A binder for this YdhG-like domain-containing protein from Hymenobacteraceae faced a mixed chemical problem. The site, built from strands and loops, placed aromatic side chains among charged and polar ones, so covering its greasy surfaces also meant accommodating groups that are normally surrounded by water. All structures and binding effects described here came from computational prediction, not from laboratory measurement.

Target sequence: MRSKTTTNQVDEYVDKLTPEKKLLAQEVRRIISGSVAHLEECVRWDCACYFFYGPVCYFASSRSGIHFGFFRGKELSDPHRRLVSRNGQYPHIKVRTLADIDETYFADLVREAVQLNQN

Starting minibinder, 92 residues: GIDLDAAIERIAEFIRENLPEDRAKKYLALVDQAHGELKEVLAELGPNEEALMDVADKYARKISAIPPENDDEVPTKFDIIFQLAEVVMALQ

The two are predicted to dock like this:
């Protein structure tokens, strides 16, 4: 059995955030990790990224908080219309305070995004 | 398959449409450099997953290093980075 010690890249990414952003990122990260088993978590493309048969979602530092986004977000139902994009292809939710976090809704979006990759 | 030149041009068009000219020049220069490196990888190694993704990661770091001028530039930067990554994944 080959064993390889790796530093958790997302731990390091979150640890470098300002205290306010760290709190938000930790909560979003907890929700993502708890929604679907076996998501691959890594830092890539200057964000915390999640993969399951392809890219699923990410969170990243923004100027006013964090962004929680989806690589196939345009295909998600998003019945509460929380995902925004201007002219871009990768919609996100702006998370500026804990009040912006809807745990059940976020988890539902993650599950839907995972399902898209399995179709 | 995928037409790399056309895919990169679509990224370039996105940049021009969403950023003022002086900001766009910064991102366009990096996308052009990434384009050249991707062509070199393809010519030398073919659609090598590791080598192509190394280029995408390299240019994501370079693009991320450009400080955004305002809040609207932040999501535009991520869109550029993600579009480049998707082009790279499509080459594989």
């Amino acid at each position: 059995m080959r064993s390889k010690t790796t530093t958790n890249q997302v731990d390091e990414y979150v640890d470098k955030l300002t205290p306010e952003k760290k709190l938000l990122a930790q909560e979003v990260r907890r929700i993502i990790s708890g929604s679907v088993a076996h998501l691959e978590e890594c830092v890539r493309w200057d964000c915390a990224c999640y993969f399951f048969y392809g890219p699923v979602c990410y969170f990243a530092s923004s100027r006013s908080g964090i962004h929680f986004g989806f690589f196939r977000g345009k295909e998600l139902s998003d019945p509460h219309r929380r995902l925004v994009s201007r002219n871009g292809q990768y919609p996100h939710i702006k998370v500026r305070t804990l009040a912006d976090i809807d745990e059940t809704y976020f988890a539902d979006l993650v599950r839907e995004a995972v399902q898209l990759n399995q179709n | 398959g995928i037409d790399l030149d056309a895919a990169i041009e679509r990224i370039a068009e996105f940049i021009r449409e969403n950023l003022p000219e002086d900001r766009a020049k910064k991102y366009l220069a990096l996308v052009d450099q990434a384009h050249g490196e991707l062509k070199e990888v393809l010519a030398e190694l073919g659609p090598n997953e590791e080598a192509l993704m190394d280029v995408a990661d390299k240019y994501a770091r370079k693009i991320s290093a450009i400080p955004p001028e305002n809040d609207d530039e932040v999501p535009t930067k991520f869109d550029i980075i993600f579009q480049l990554a998707e082009v790279v994944m499509a080459l594989q």

The binder met the target mainly through helices 3 and 4. Each variant was made from, and compared with, the best design so far, called the reference. Residues belong to the binder unless identified as the target's.

## Variant 1: F82->I and Q83->V

In helix 4, F82 lay against target W45, C47, Y58, F71 and Y90, while Q83 only grazed target Y90. As I read the prediction, F82->I with Q83->V was a large loss for binding. No reliable bound arrangement emerged. Isoleucine may have been a poor stand-in for a broad ring among aromatic neighbours, although the two substitutions were not separated.

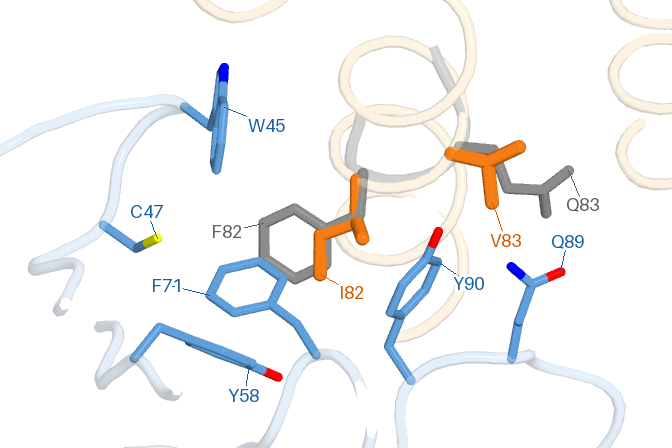
F82->I and Q83->V overlaid on the reference pose, with old side chains gray, new ones orange, and target W45, C47, Y58, F71, Q89 and Y90 blue. In every panel, a dashed line is a polar contact in that particular model; the discussion ignores those that don't recur across predictions.

## Variant 2: D79->K and E86->A

D79 in helix 4 touched target G88 and Y90 and hydrogen-bonded to the target backbone at Q89 and Y90. E86 also hydrogen-bonded to target Y90. Comparing D79->K plus E86->A with the reference, the predicted advantage went heavily to the reference. The variant could not be placed with confidence. Lysine cannot accept hydrogen bonds as aspartate does, which may have mattered, but either substitution could have been responsible.

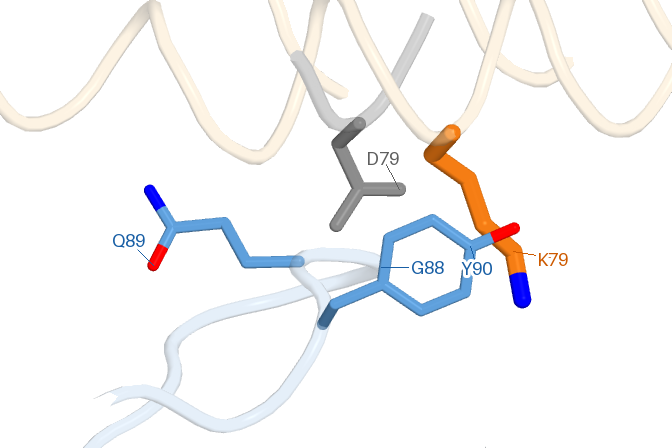
D79->K beside target G88, Q89 and Y90.

## Variant 3: N70->Y and F82->I

The loop residue N70 brushed target R63, and F82 occupied the target's aromatic cluster. N70->Y with F82->I probably left the binder holding far less tightly, according to the model. Its position on the target was uncertain. Two poor variants now shared F82->I, which cast suspicion on that substitution without isolating it.

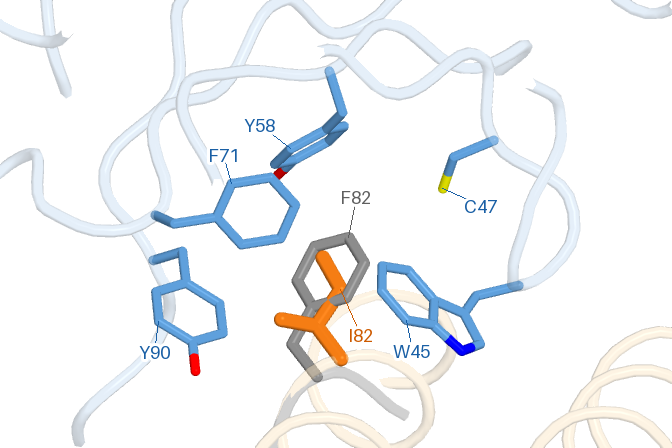
F82->I among target W45, C47, Y58, F71 and Y90.

## Variant 4: E86->L

E86->L alone replaced the helix 4 carboxylate that hydrogen-bonded to target Y90. The predicted grip on the target loosened sharply. There was no dependable complex to inspect, but one possible reading was that this position suited a polar, well-hydrated side chain better than a hydrocarbon.

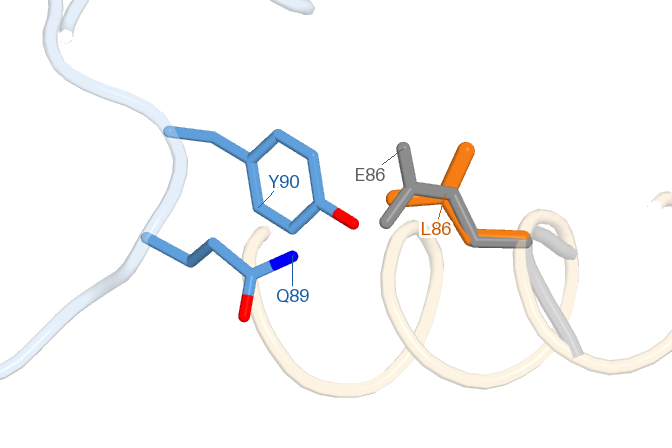
E86->L overlaid on the reference pose, near target Q89 and Y90.

## Variant 5: S64->A and A85->H

S64 in helix 3 hydrogen-bonded to target D46, and A85 in helix 4 rested on target W45. The model suggested that S64->A with A85->H severely hindered recognition. It found no convincing placement for the binder. Losing the hydroxyl, crowding the tryptophan, or both could have accounted for this.

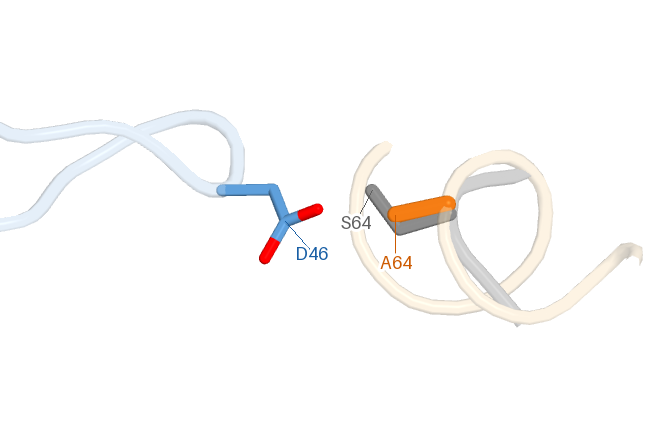
S64->A overlaid on the reference pose, beside target D46.

## Variant 6: A85->Y

A85->Y put a phenol ring where a methyl group had met target W45. This binder was expected to bind far less avidly than the reference. Its docking was unresolved, but the likely difficulty was space, since both tyrosine and the earlier histidine were much larger than alanine.

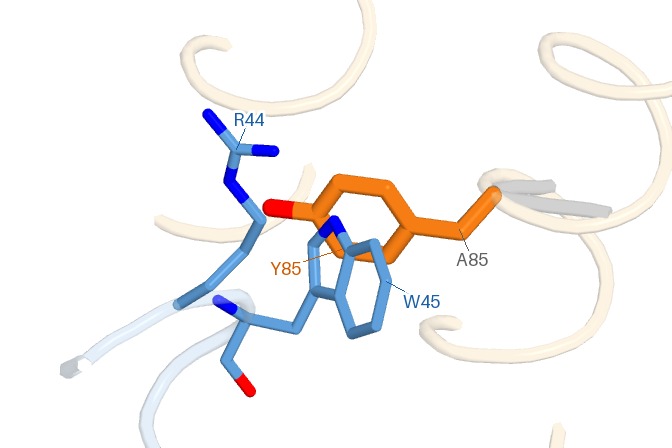
A85->Y overlaid on the reference pose, near target R44 and W45.

## Variant 7: M53->E and Q83->L

M53 in helix 3 leaned on target R44 and W45, whereas Q83 scarcely reached target Y90. To my eye, M53->E with Q83->L was a predicted gain for binding, and this variant became the reference.

E53 formed a salt bridge with target R44, and L83 settled against target Y90. Elsewhere, F14 shifted from target G88 to target N87 and Q89, D57 gained a hydrogen bond to the backbone of target W45, and N18 lost its bond to target N87. Charge pairing and added nonpolar contact were both plausible benefits, and neither substitution could claim sole credit.

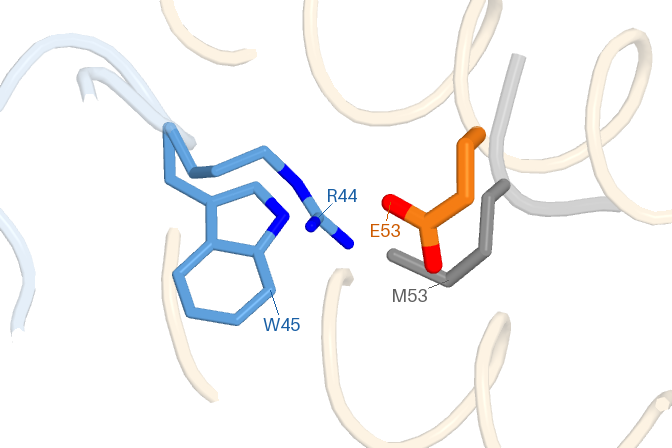
M53->E beside target R44 and W45.

## Variant 8: D57->T and S64->T

In helix 3, D57 hydrogen-bonded to the backbone of target W45, and S64 to target D46. Between the double threonine variant and the reference, the computed advantage lay with the reference. T64 preserved its bond, but T57 made no lasting target contact. That pointed tentatively to position 57, where threonine's hydroxyl may have lacked the reach.

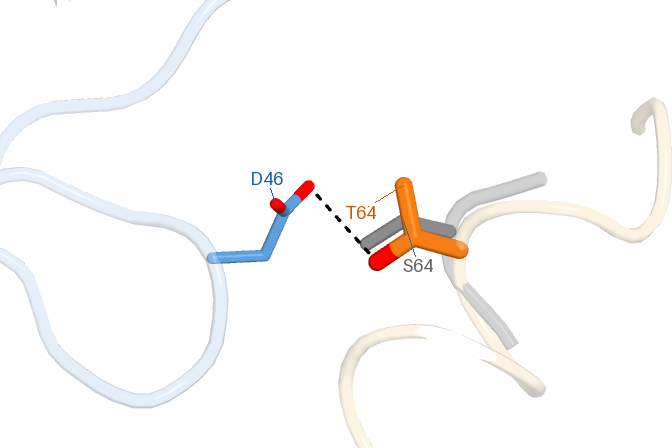
S64->T beside target D46.

## Variant 9: I81->F and E86->F

I81 in helix 4 contacted target W45, while E86 lay against target Y90 and hydrogen-bonded to it. Going by the prediction, I81->F with E86->F probably left binding much weaker. No trustworthy complex resulted. Extra bulk at 81 or another hydrophobic residue at 86 might have been the cause.

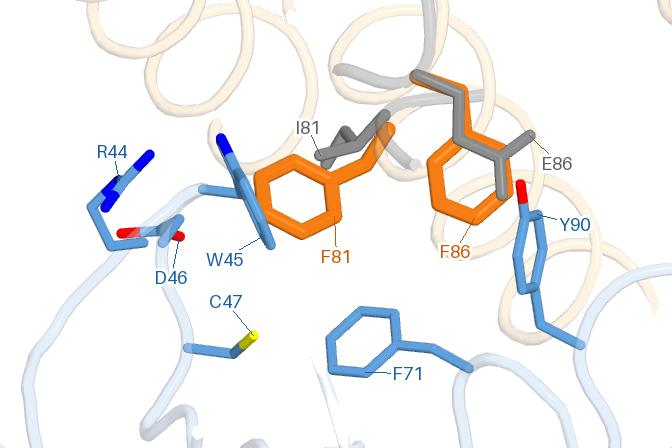
I81->F and E86->F overlaid on the reference pose, with target residues including W45, F71 and Y90.

## Variant 10: A60->M

A60->M lengthened a small helix 3 side chain that sat against target W45. The modelled grip slackened greatly, and the binder had no well-defined placement. As at position 85, the tryptophan seemed to leave little room for a larger neighbour.

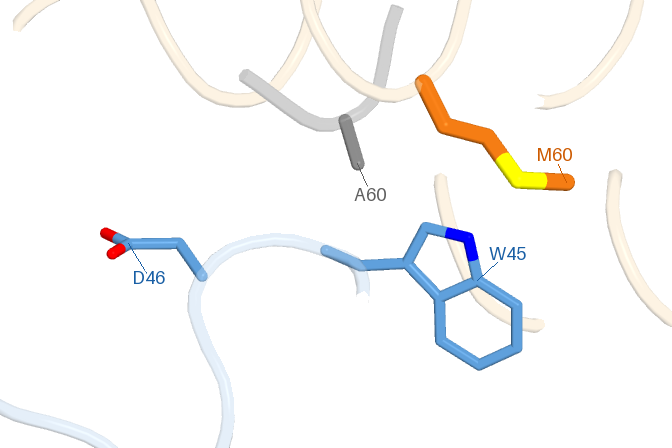
Binder A60->M near target W45 and D46.

## Variant 11: N18->S and D57->N

N18 in helix 1 skimmed target R86 and N87, and D57 bonded to the backbone of target W45. The model indicated that N18->S with D57->N enhanced recognition, and both were carried forward.

S18 remained peripheral and N57 kept the backbone hydrogen bond, while D79 lost one to target N87. These contacts did not explain the gain. Conceivably, a neutral amide was less costly to withdraw from water than a carboxylate.

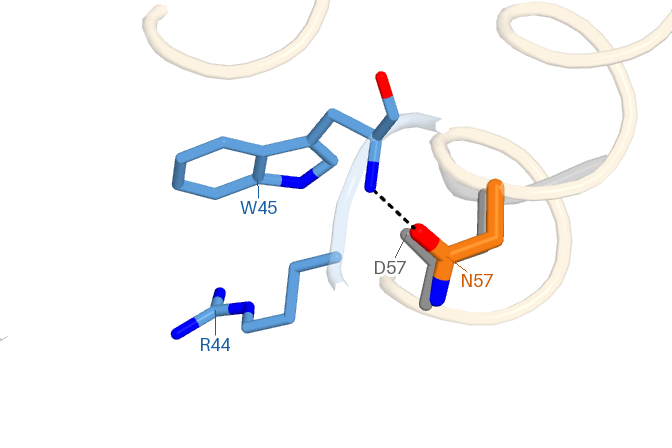
D57->N beside target R44 and W45.

## Variant 12: F78->Q and F82->A

In helix 4, F78 covered target A60, and F82 still met target W45, C47, Y58, F71 and Y90. With F78->Q and F82->A, the binder was predicted to bind much less avidly than the reference. The model could not settle on a complex. Removing both rings presumably stripped away much of the interface's nonpolar centre, though their separate contributions stayed unknown.

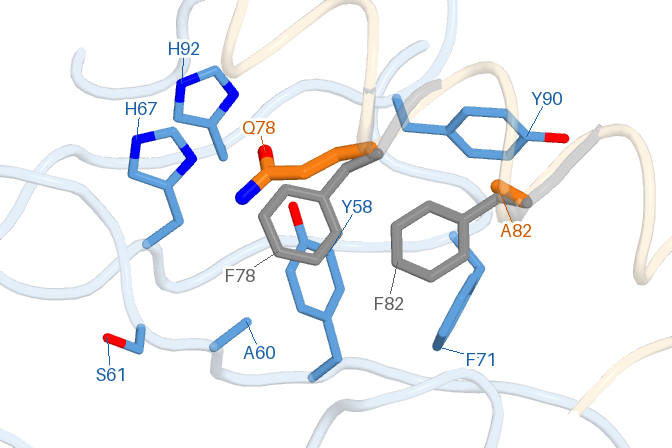
F78->Q and F82->A overlaid on the reference pose, with target residues including Y58, A60, F71 and Y90.

## Variant 13: P75->D

P75, early in helix 4, rested against target R86. As I saw it, P75->D was a computed gain for binding, and the variant became the reference.

D75 retained that contact and added a hydrogen bond to target H92 and a salt bridge with target K94. F78 also reached target C47 and L83 reached target Q89, while D71 lost its packing against target R63. This single substitution probably helped by offering a carboxylate to a basic patch whose charges proline could not complement.

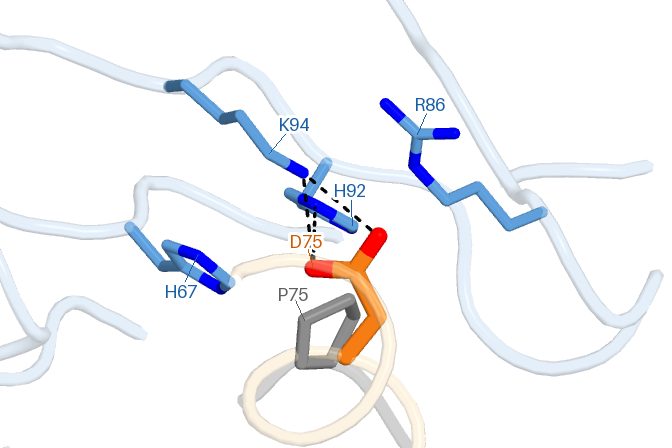
P75->D among target H67, R86, H92 and K94.

## Variant 14: P68->A

The loop residue P68 made only glancing contact with target R63. P68->A against the reference was a tie in predicted binding, and it was not kept. A68 had no persistent target partner, suggesting that this side chain contributed little to the interface.

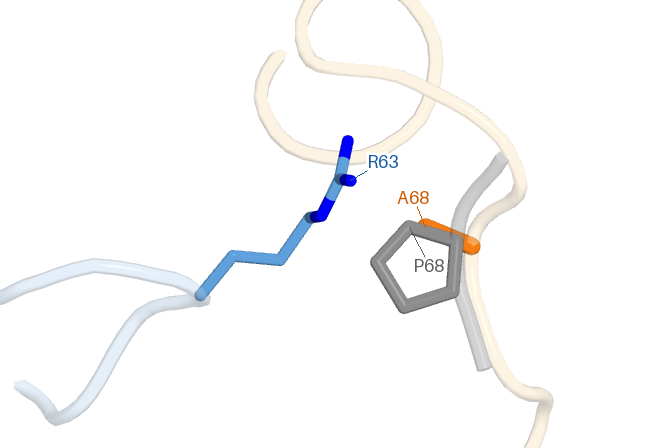
P68->A near target R63.

## Variant 15: E86->P

E86->P replaced the glutamate that touched and hydrogen-bonded to target Y90. It probably left the binder far less tightly bound, as modelled. P86 hardly reached that tyrosine, D79 and L83 lost their packing against it, and L83 also left target Q89, although V74 picked up target S62. Proline lacks the backbone NH that a helix uses, so it may have distorted this stretch of helix 4.

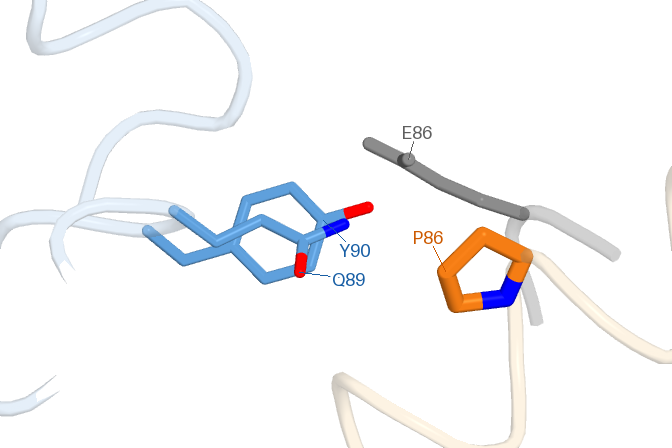
E86->P beside target Q89 and Y90.

## Variant 16: F14->L

F14 in helix 1 lay across target N87 and Q89. With F14->L, the computed grip neither tightened nor loosened appreciably, and the reference stood. Leucine touched the same residues, so an aromatic ring seemed unnecessary here. S18 gained a hydrogen bond to target N87 as T76 lost one, and D79 came away from target Y90.

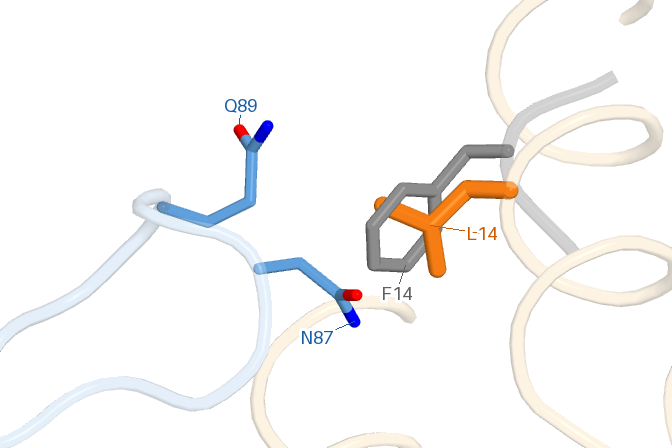
F14->L beside target N87 and Q89.

## Variant 17: I81->V and E86->K

I81 adjoined target W45, and E86 held its hydrogen bond to target Y90. The model suggested that I81->V with E86->K left recognition essentially unaffected, and neither was adopted.

V81 still contacted the tryptophan, whereas K86 only brushed the tyrosine. F78 gained contact with target Y58, and D79 lost its packing against target Y90. The hydrogen bond from 86 therefore appeared dispensable, at least in this pairing. A long, charged, helix-compatible side chain may have supplied what leucine and proline lacked.

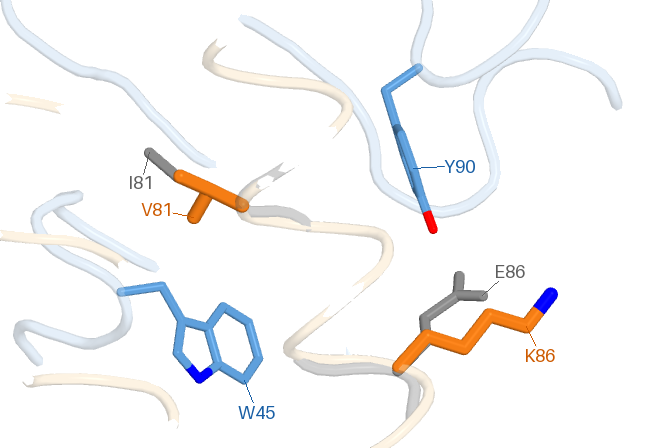
I81->V and E86->K with target W45 and Y90.

## Variant 18: L83->I

L83->I moved the branch point of a side chain touching target Q89 and Y90. This binder was expected to bind about as avidly as the reference, which was retained. I83 kept only the tyrosine contact, apparently enough for this position.

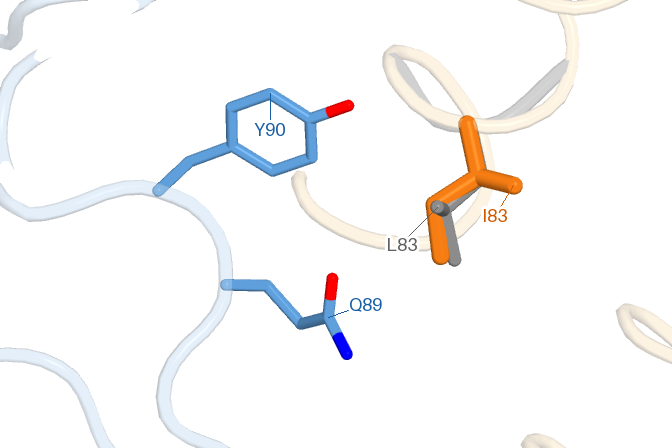
L83->I beside target Q89 and Y90.

## Variant 19: S18->N

S18->N restored the starting residue where serine had just grazed target N87. I read the prediction as a non-event for binding, and serine stayed. N18 made fuller contact with target N87 without evident benefit. This suggested that D57->N had driven the gain in variant 11, although the reversal was tested with D75 already present.

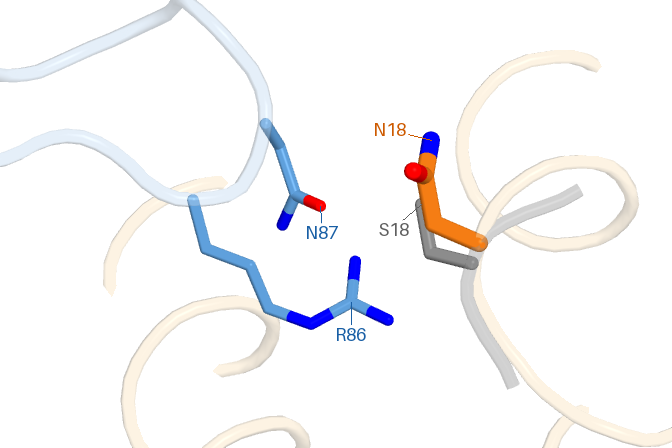
S18->N near target R86 and N87.

## The final design and its lessons

The best design was variant 13, which carried N18->S, M53->E, D57->N, P75->D and Q83->L. It was predicted to bind far better than the starting design, with a confidently modelled interface.

Final sequence: GIDLDAAIERIAEFIRESLPEDRAKKYLALVDQAHGELKEVLAELGPNEEALEDVANKYARKISAIPPENDDEVDTKFDIIFLLAEVVMALQ

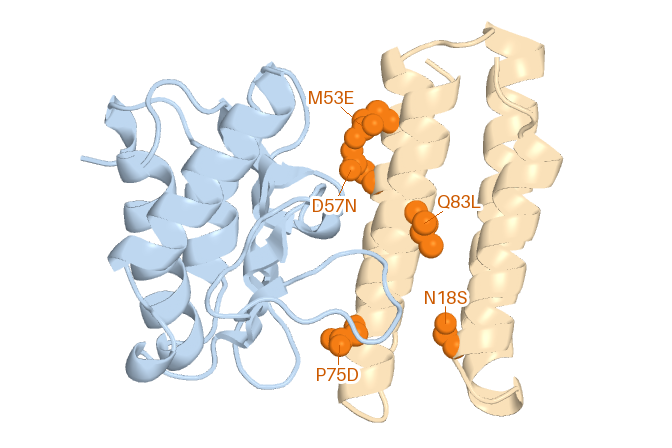
The final complex, with the target pale blue, the binder pale orange, and side chains that differ from the start as orange spheres.

The predictions favored a nonpolar centre, with F82 in the target's aromatic cluster and F78 against target C47, A60 and H67, though these rings were only ever changed alongside another residue. Around target W45, they favored small residues at binder positions 60 and 85 and an aliphatic one at 81. Leucine and isoleucine served similarly at 83, beside target Y90.

Around that centre, they favored matched polar groups. The clearest case was aspartate at 75, facing target H92 and K94, while D71 paired with target R63 and R96, and D72 with target R86. N57 bonded to the backbone of target W45, S64 to target D46, and T76 and D79 to target N87. E53, first seen pairing with target R44, hydrogen-bonded to target W45 in the final model. Position 86 did best with glutamate, or with lysine alongside V81, while the changes tried alone at 14, 18 and 68 mattered little.

The predictions argued against bulk at 60 or 85 and against leucine or proline at 86. On the less direct evidence of paired substitutions, they also discouraged removing the central rings, placing threonine at 57, or reversing the charge at 79.